Side-chain edits in a nanobody against Campylobacter Cas2

The target was the CRISPR-associated endoribonuclease Cas2 from Campylobacter, or a domain of it: MRYLICYDIENSKNRTKLFERLKDFGLLAVQKSVFYGELSRADKLAIKELLSKYCAKSDKAIIASVNLDFNDTLGYTKECFESKIYEII

The starting binder was a nanobody, numbered here sequentially along its chain: QVQLVESGGGLVQAGDSLRLSCAASGRTSSIYVVAWFRQAPGKEREFVAAIGWSFGSTYYADSVRGRFTISKDNAKNTVNLRMNSLKSEDTAIYYCAALGEEFRGRAERPSRYIYWGQGTQVTVSS

The site was mostly helical. On the target, Phe25, Ala42, Leu45, Ala46 and Leu50 offered nonpolar surface among the charged Arg21, Arg41, Asp43, Glu49 and Lys53. The nanobody met it with all three binding loops, CDR1, CDR2 and CDR3. No experiment stands behind the structures or outcomes that follow; all are predictions. Each variant was compared with the parent sequence, the best design up to that point, and residues belong to the binder unless assigned to the target.

The first variant combined Tyr32 to Trp in CDR1 with Glu101 to Tyr and Phe103 to Leu in CDR3. In short, binding was likely much worse. Tyr32 had rested against target Glu49, Leu50 and Lys53, and Phe103 against target Phe25, Asp43 and Ala46. No reliable binding arrangement emerged, and no single edit could be blamed.

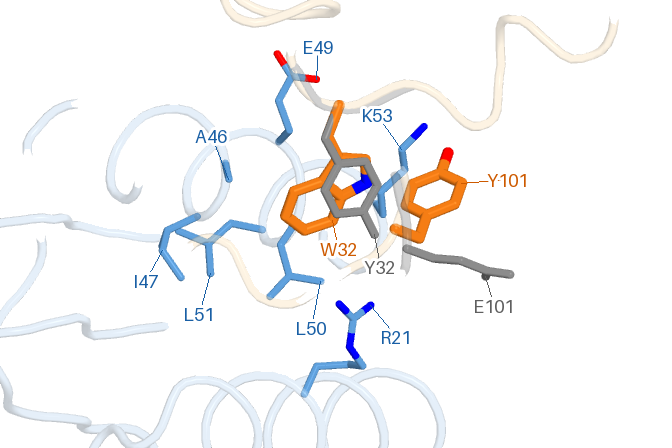
Tyr32 to Trp and Glu101 to Tyr, laid onto the parent's pose near target Arg21, Glu49 and Lys53, with old side chains gray, new ones orange and target residues blue. Dashes in these pictures mark polar contacts in a single prediction; the text counts only contacts that most of the models share.

With Tyr32 to Glu, Gly52 to Pro and Gly105 to Leu, one edit in each loop, predicted binding weakened sharply. The glycines had only grazed the target, and the variant could not be placed with confidence. A carboxylate at position 32 may have been repelled by target Glu49, though the other edits could equally have been responsible.

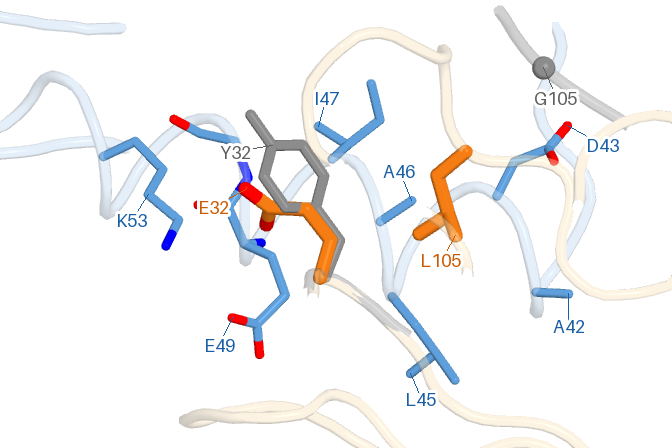
Tyr32 to Glu and Gly105 to Leu, laid onto the parent's pose near target Asp43, Glu49 and Lys53.

Gly105 to Pro and Ala107 to Leu, both in CDR3, likely made the nanobody a tighter binder. Pro105 lay against target Phe25, which glycine had hardly reached, while Leu107 kept the contact with target Ala42 and the backbone hydrogen bond to target Asp43. Nearby, Glu101 gained a salt bridge to target Arg21. Proline may have stiffened the loop while adding nonpolar surface, but the edits were not separated. Both entered the parent sequence.

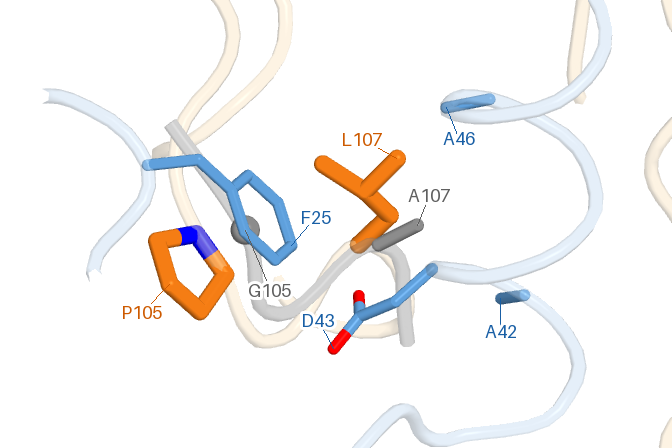
Gly105 to Pro and Ala107 to Leu beside target Phe25, Ala42, Asp43 and Ala46.

The short version for Leu107 to His was likely much worse binding. Leucine had covered target Ala42, whereas the histidine variant had no dependable pose. A polar ring plausibly suited that small nonpolar patch poorly.

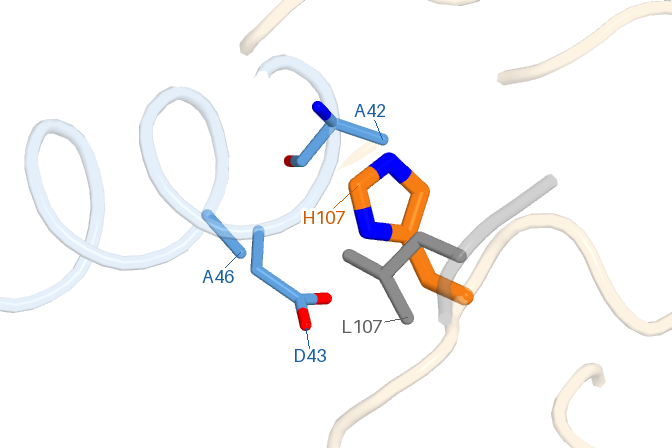
Leu107 to His beside target Ala42, Asp43 and Ala46.

With Ser29 to Thr in CDR1, Ser54 to Leu in CDR2 and Arg106 to Tyr in CDR3, predicted binding fell steeply. Leu54 added contact with target Ser52 and Lys53, and Tyr106 with target Ile89. However, position 29 lost its backbone hydrogen bond to target Lys53, and Glu101 its salt bridge. The extra packing apparently did not repay these polar losses.

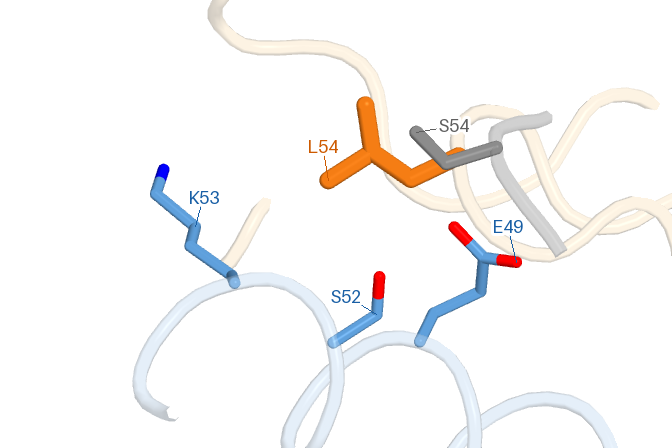
Ser54 to Leu beside target Glu49, Ser52 and Lys53.

Phe103 to Tyr, Pro105 to Gly and Leu107 to Val likely made a looser binder than the parent sequence. Phe103 had nestled among target Phe25, Ala46, Ile47 and Leu50; tyrosine kept only the first of these and hydrogen-bonded to target Asp43. Gly105 gave up proline's packing, while Val107 preserved leucine's contacts. Reduced nonpolar contact was a plausible cause.

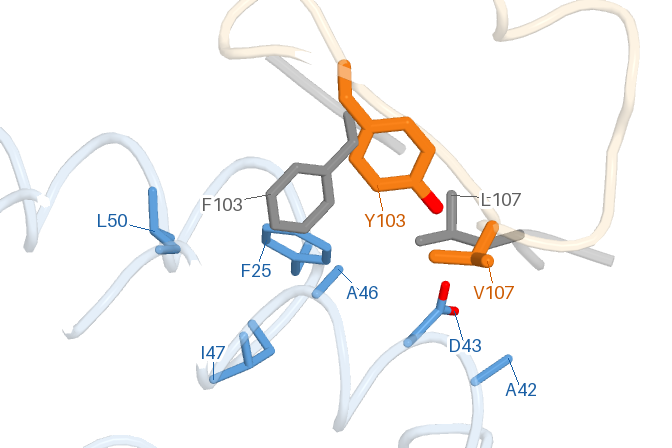
Phe103 to Tyr and Leu107 to Val among target Phe25, Ala42, Asp43 and Leu50.

For Tyr59 to Gln in CDR2 together with Pro105 to Arg, the verdict was likely worse binding. Gln59 stayed on target Arg41 but traded target Ala42 for Leu45. Arg105 still lay on target Phe25 and added hydrogen bonds to the target backbone at Phe25 and Glu38. Phe103 lost touch with target Ile47, hinting that CDR3 sat less snugly.

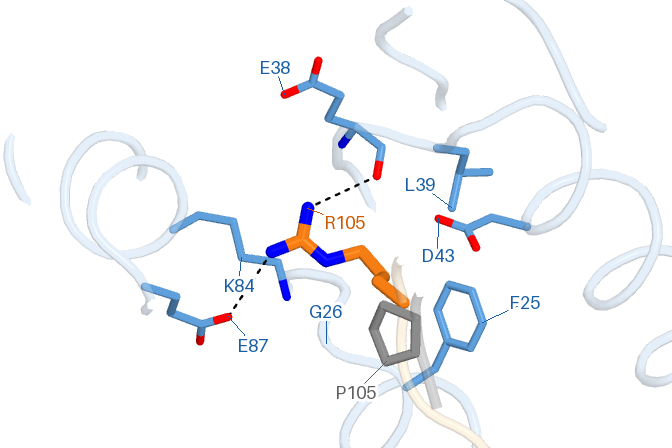
Pro105 to Arg near target Phe25, Glu38 and Asp43.

With Phe55 to Leu in CDR2, and Pro105 to Gly and Glu108 to Asn in CDR3, modelled binding weakened greatly. Leu55 spread its packing from target Lys48 to Glu49 and Ser52. In CDR3, however, Gly105 only brushed the target, Asn108 left target Ala42, and Glu101 lost its salt bridge and its hydrogen bond to target Tyr54. The damage therefore seemed to lie in CDR3.

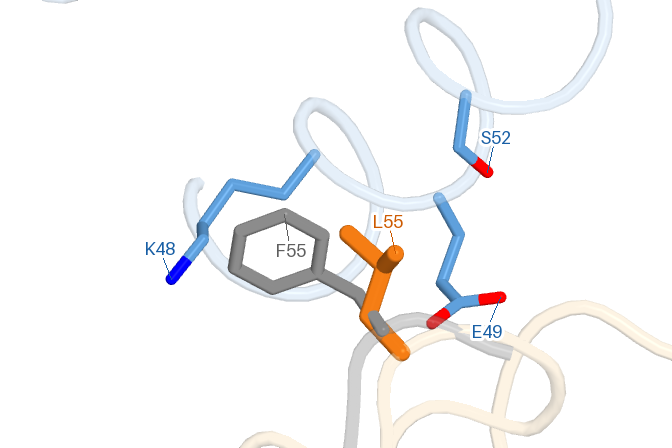
Phe55 to Leu beside target Lys48, Glu49 and Ser52.

Gly56 to Ala in CDR2, with Arg104 to His and Pro105 to Thr in CDR3, likely made the binder neither tighter nor looser. His104 formed hydrogen bonds to target Arg21 and Asp24, and Thr105 rested on target Asp24 and Phe25. Position 56 lost its backbone hydrogen bond to target Glu49, and Glu101 its salt bridge. Gains and losses may have cancelled, and the parent sequence was kept.

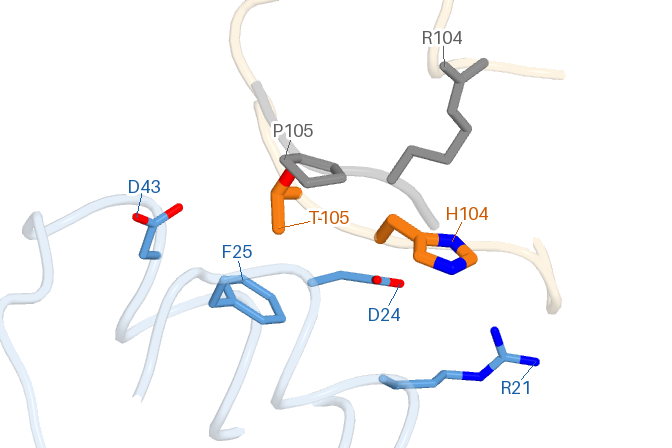
Arg104 to His and Pro105 to Thr near target Arg21, Asp24 and Phe25, with the parent laid onto the variant's pose.

The short version for Phe55 to Leu alone was likely better binding. The aromatic ring had packed only against target Lys48; leucine also reached target Glu49 and Ser52 and kept the backbone hydrogen bond to that glutamate. Its branched shape probably fitted the helix surface more closely. The edit joined the parent sequence, its benefit having been hidden earlier by two companion edits.

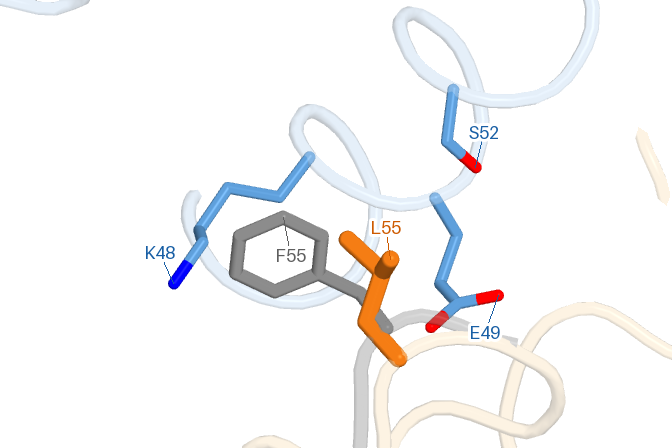
Phe55 to Leu with target Lys48, Glu49 and Ser52.

With Glu101 to Asp, predicted binding weakened. Glutamate had lain along target Arg21, Leu50 and Tyr54, forming a salt bridge with the arginine and a hydrogen bond with the tyrosine. Aspartate made only a backbone hydrogen bond to target Arg21, and Glu102 lost its own salt bridge to that residue. Since the charge was unchanged, the shorter reach was the probable cause.

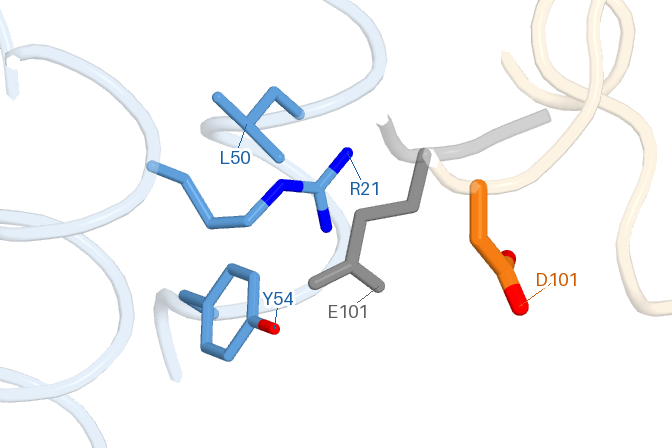
Glu101 to Asp beside target Arg21, Leu50 and Tyr54.

Pro105 to Tyr likely made a far looser binder. Tyrosine still touched target Phe25 and added a hydrogen bond to the backbone of target Tyr86, but left target Ile89. Glu101 meanwhile lost its packing against target Arg21 and Leu50 and its bond to target Tyr54. The added bulk, or the loss of proline's rigidity, may have reshaped the loop.

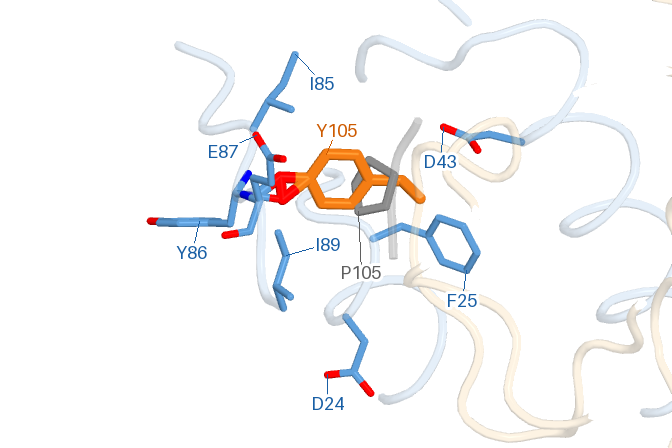
Pro105 to Tyr near target Phe25, Tyr86 and Ile89.

For Tyr59 to Lys, the verdict was likely worse binding. Lysine exchanged target Ala42 for Leu45 and remained against target Arg41, with which framework Asp62 gained a salt bridge. A positive side chain beside arginine may have been unfavorable, although the contacts did not clearly explain the result.

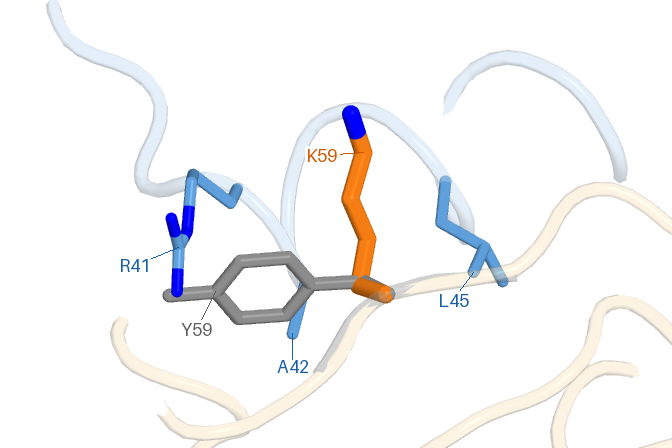
Tyr59 to Lys beside target Arg41, Ala42 and Leu45.

With Gly52 to Ala and Tyr59 to Val in CDR2, and Arg109 to Tyr in CDR3, predicted binding improved. Ala52 pressed against target Leu45 and Glu49, which glycine had only skimmed. Val59 reached target Leu45 without surrendering target Arg41 or Ala42, while position 109 made no lasting contact before or after. In the framework, Tyr60 gained a backbone hydrogen bond and Asp62 a salt bridge to target Arg41. Compact nonpolar side chains may have let this edge settle closer, but no edit was isolated. All three entered the parent sequence.

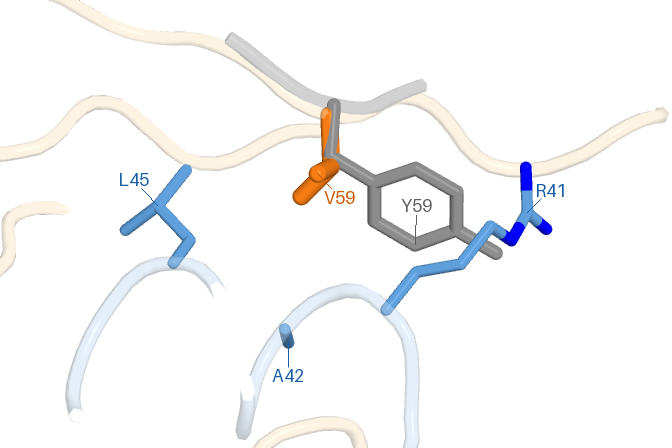
Tyr59 to Val beside target Arg41, Ala42 and Leu45.

Glu101 to Asp, repeated in this new parent sequence, likely made a much looser binder. Aspartate held none of glutamate's contacts with target Arg21, Leu50 and Tyr54. The nanobody shifted, and Tyr32 and Val33 in CDR1 lost some packing, suggesting that the longer side chain had helped to position the whole binder.

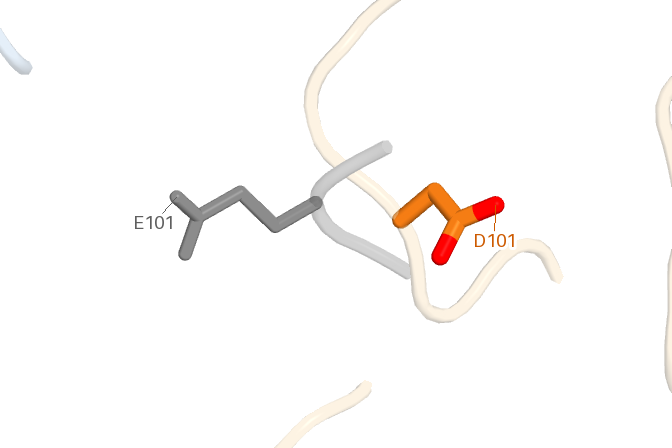
Glu101 to Asp, with the parent laid onto the variant's pose and no target residue drawn.

The short version for Phe103 to Tyr alone was likely far worse binding. Phenylalanine had occupied the patch formed by target Phe25, Ala46, Ile47 and Leu50, and the variant found no convincing placement. The only addition was a hydroxyl group, which was probably costly to accommodate in such nonpolar surroundings.

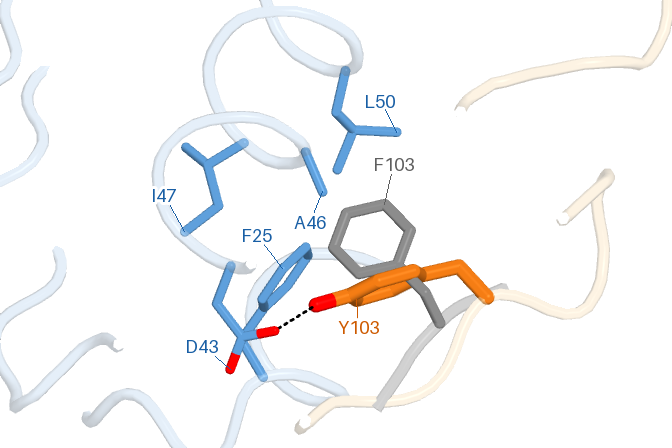
Phe103 to Tyr among target Phe25, Ala46, Ile47 and Leu50.

With Phe103 to Tyr and Leu107 to Ala together, expected binding dropped sharply. The pose was again too uncertain to assign new contacts. Trimming the leucine, which had rested on target Ala42 and Asp43, did not rescue the tyrosine.

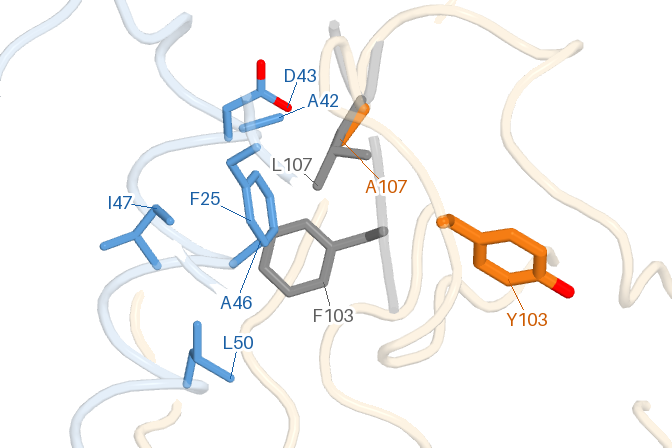
Phe103 to Tyr and Leu107 to Ala near target Phe25, Ala42, Asp43 and Leu50.

Arg106 to Asn likely left the binder about as tight as the parent sequence, and was not carried forward. Both residues hydrogen-bonded to target Asp43 through their backbone, which would explain why this exchange of side chains mattered little.

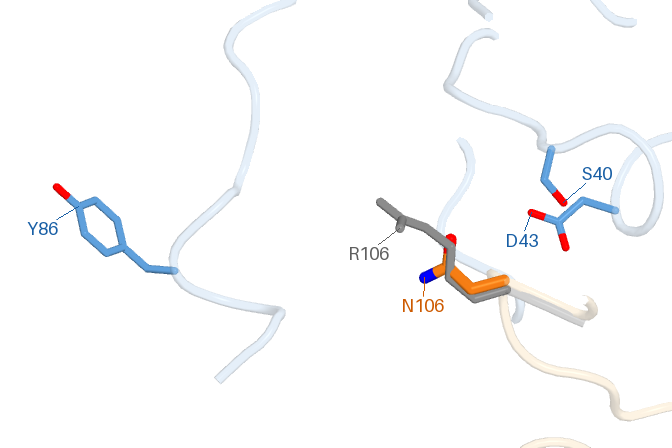
Arg106 to Asn near target Ser40, Asp43 and Tyr86.

The best design overall thus carried Gly52 to Ala, Phe55 to Leu, Tyr59 to Val, Gly105 to Pro, Ala107 to Leu and Arg109 to Tyr. It was predicted to bind far better than the starting nanobody, through a confidently modelled interface.

Its sequence was: QVQLVESGGGLVQAGDSLRLSCAASGRTSSIYVVAWFRQAPGKEREFVAAIAWSLGSTVYADSVRGRFTISKDNAKNTVNLRMNSLKSEDTAIYYCAALGEEFRPRLEYPSRYIYWGQGTQVTVSS

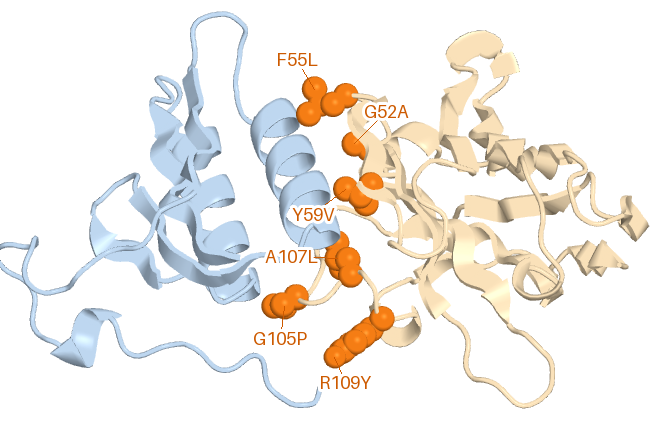
The whole final complex, with the target pale blue, the binder pale orange and the side chains that differ from the start as orange spheres.

Against this target, the predictions favored an interface anchored by CDR3. Position 103 called for phenylalanine on the nonpolar patch around target Phe25, and position 101 for glutamate, long enough to reach target Arg21 and Tyr54. Pro105 and Leu107 were favored as a pair, with the loop backbone bonding to target Asp43, though Thr105 was tolerated alongside other edits. In CDR2, the predictions preferred leucine at 55 and, within a joint change, alanine at 52 and valine at 59 around target Leu45. Tyr32 remained against target Glu49, Leu50 and Lys53, but was never edited alone. The predictions argued against shortening Glu101, adding a hydroxyl to Phe103, or placing tyrosine at 105, histidine at 107 or lysine at 59.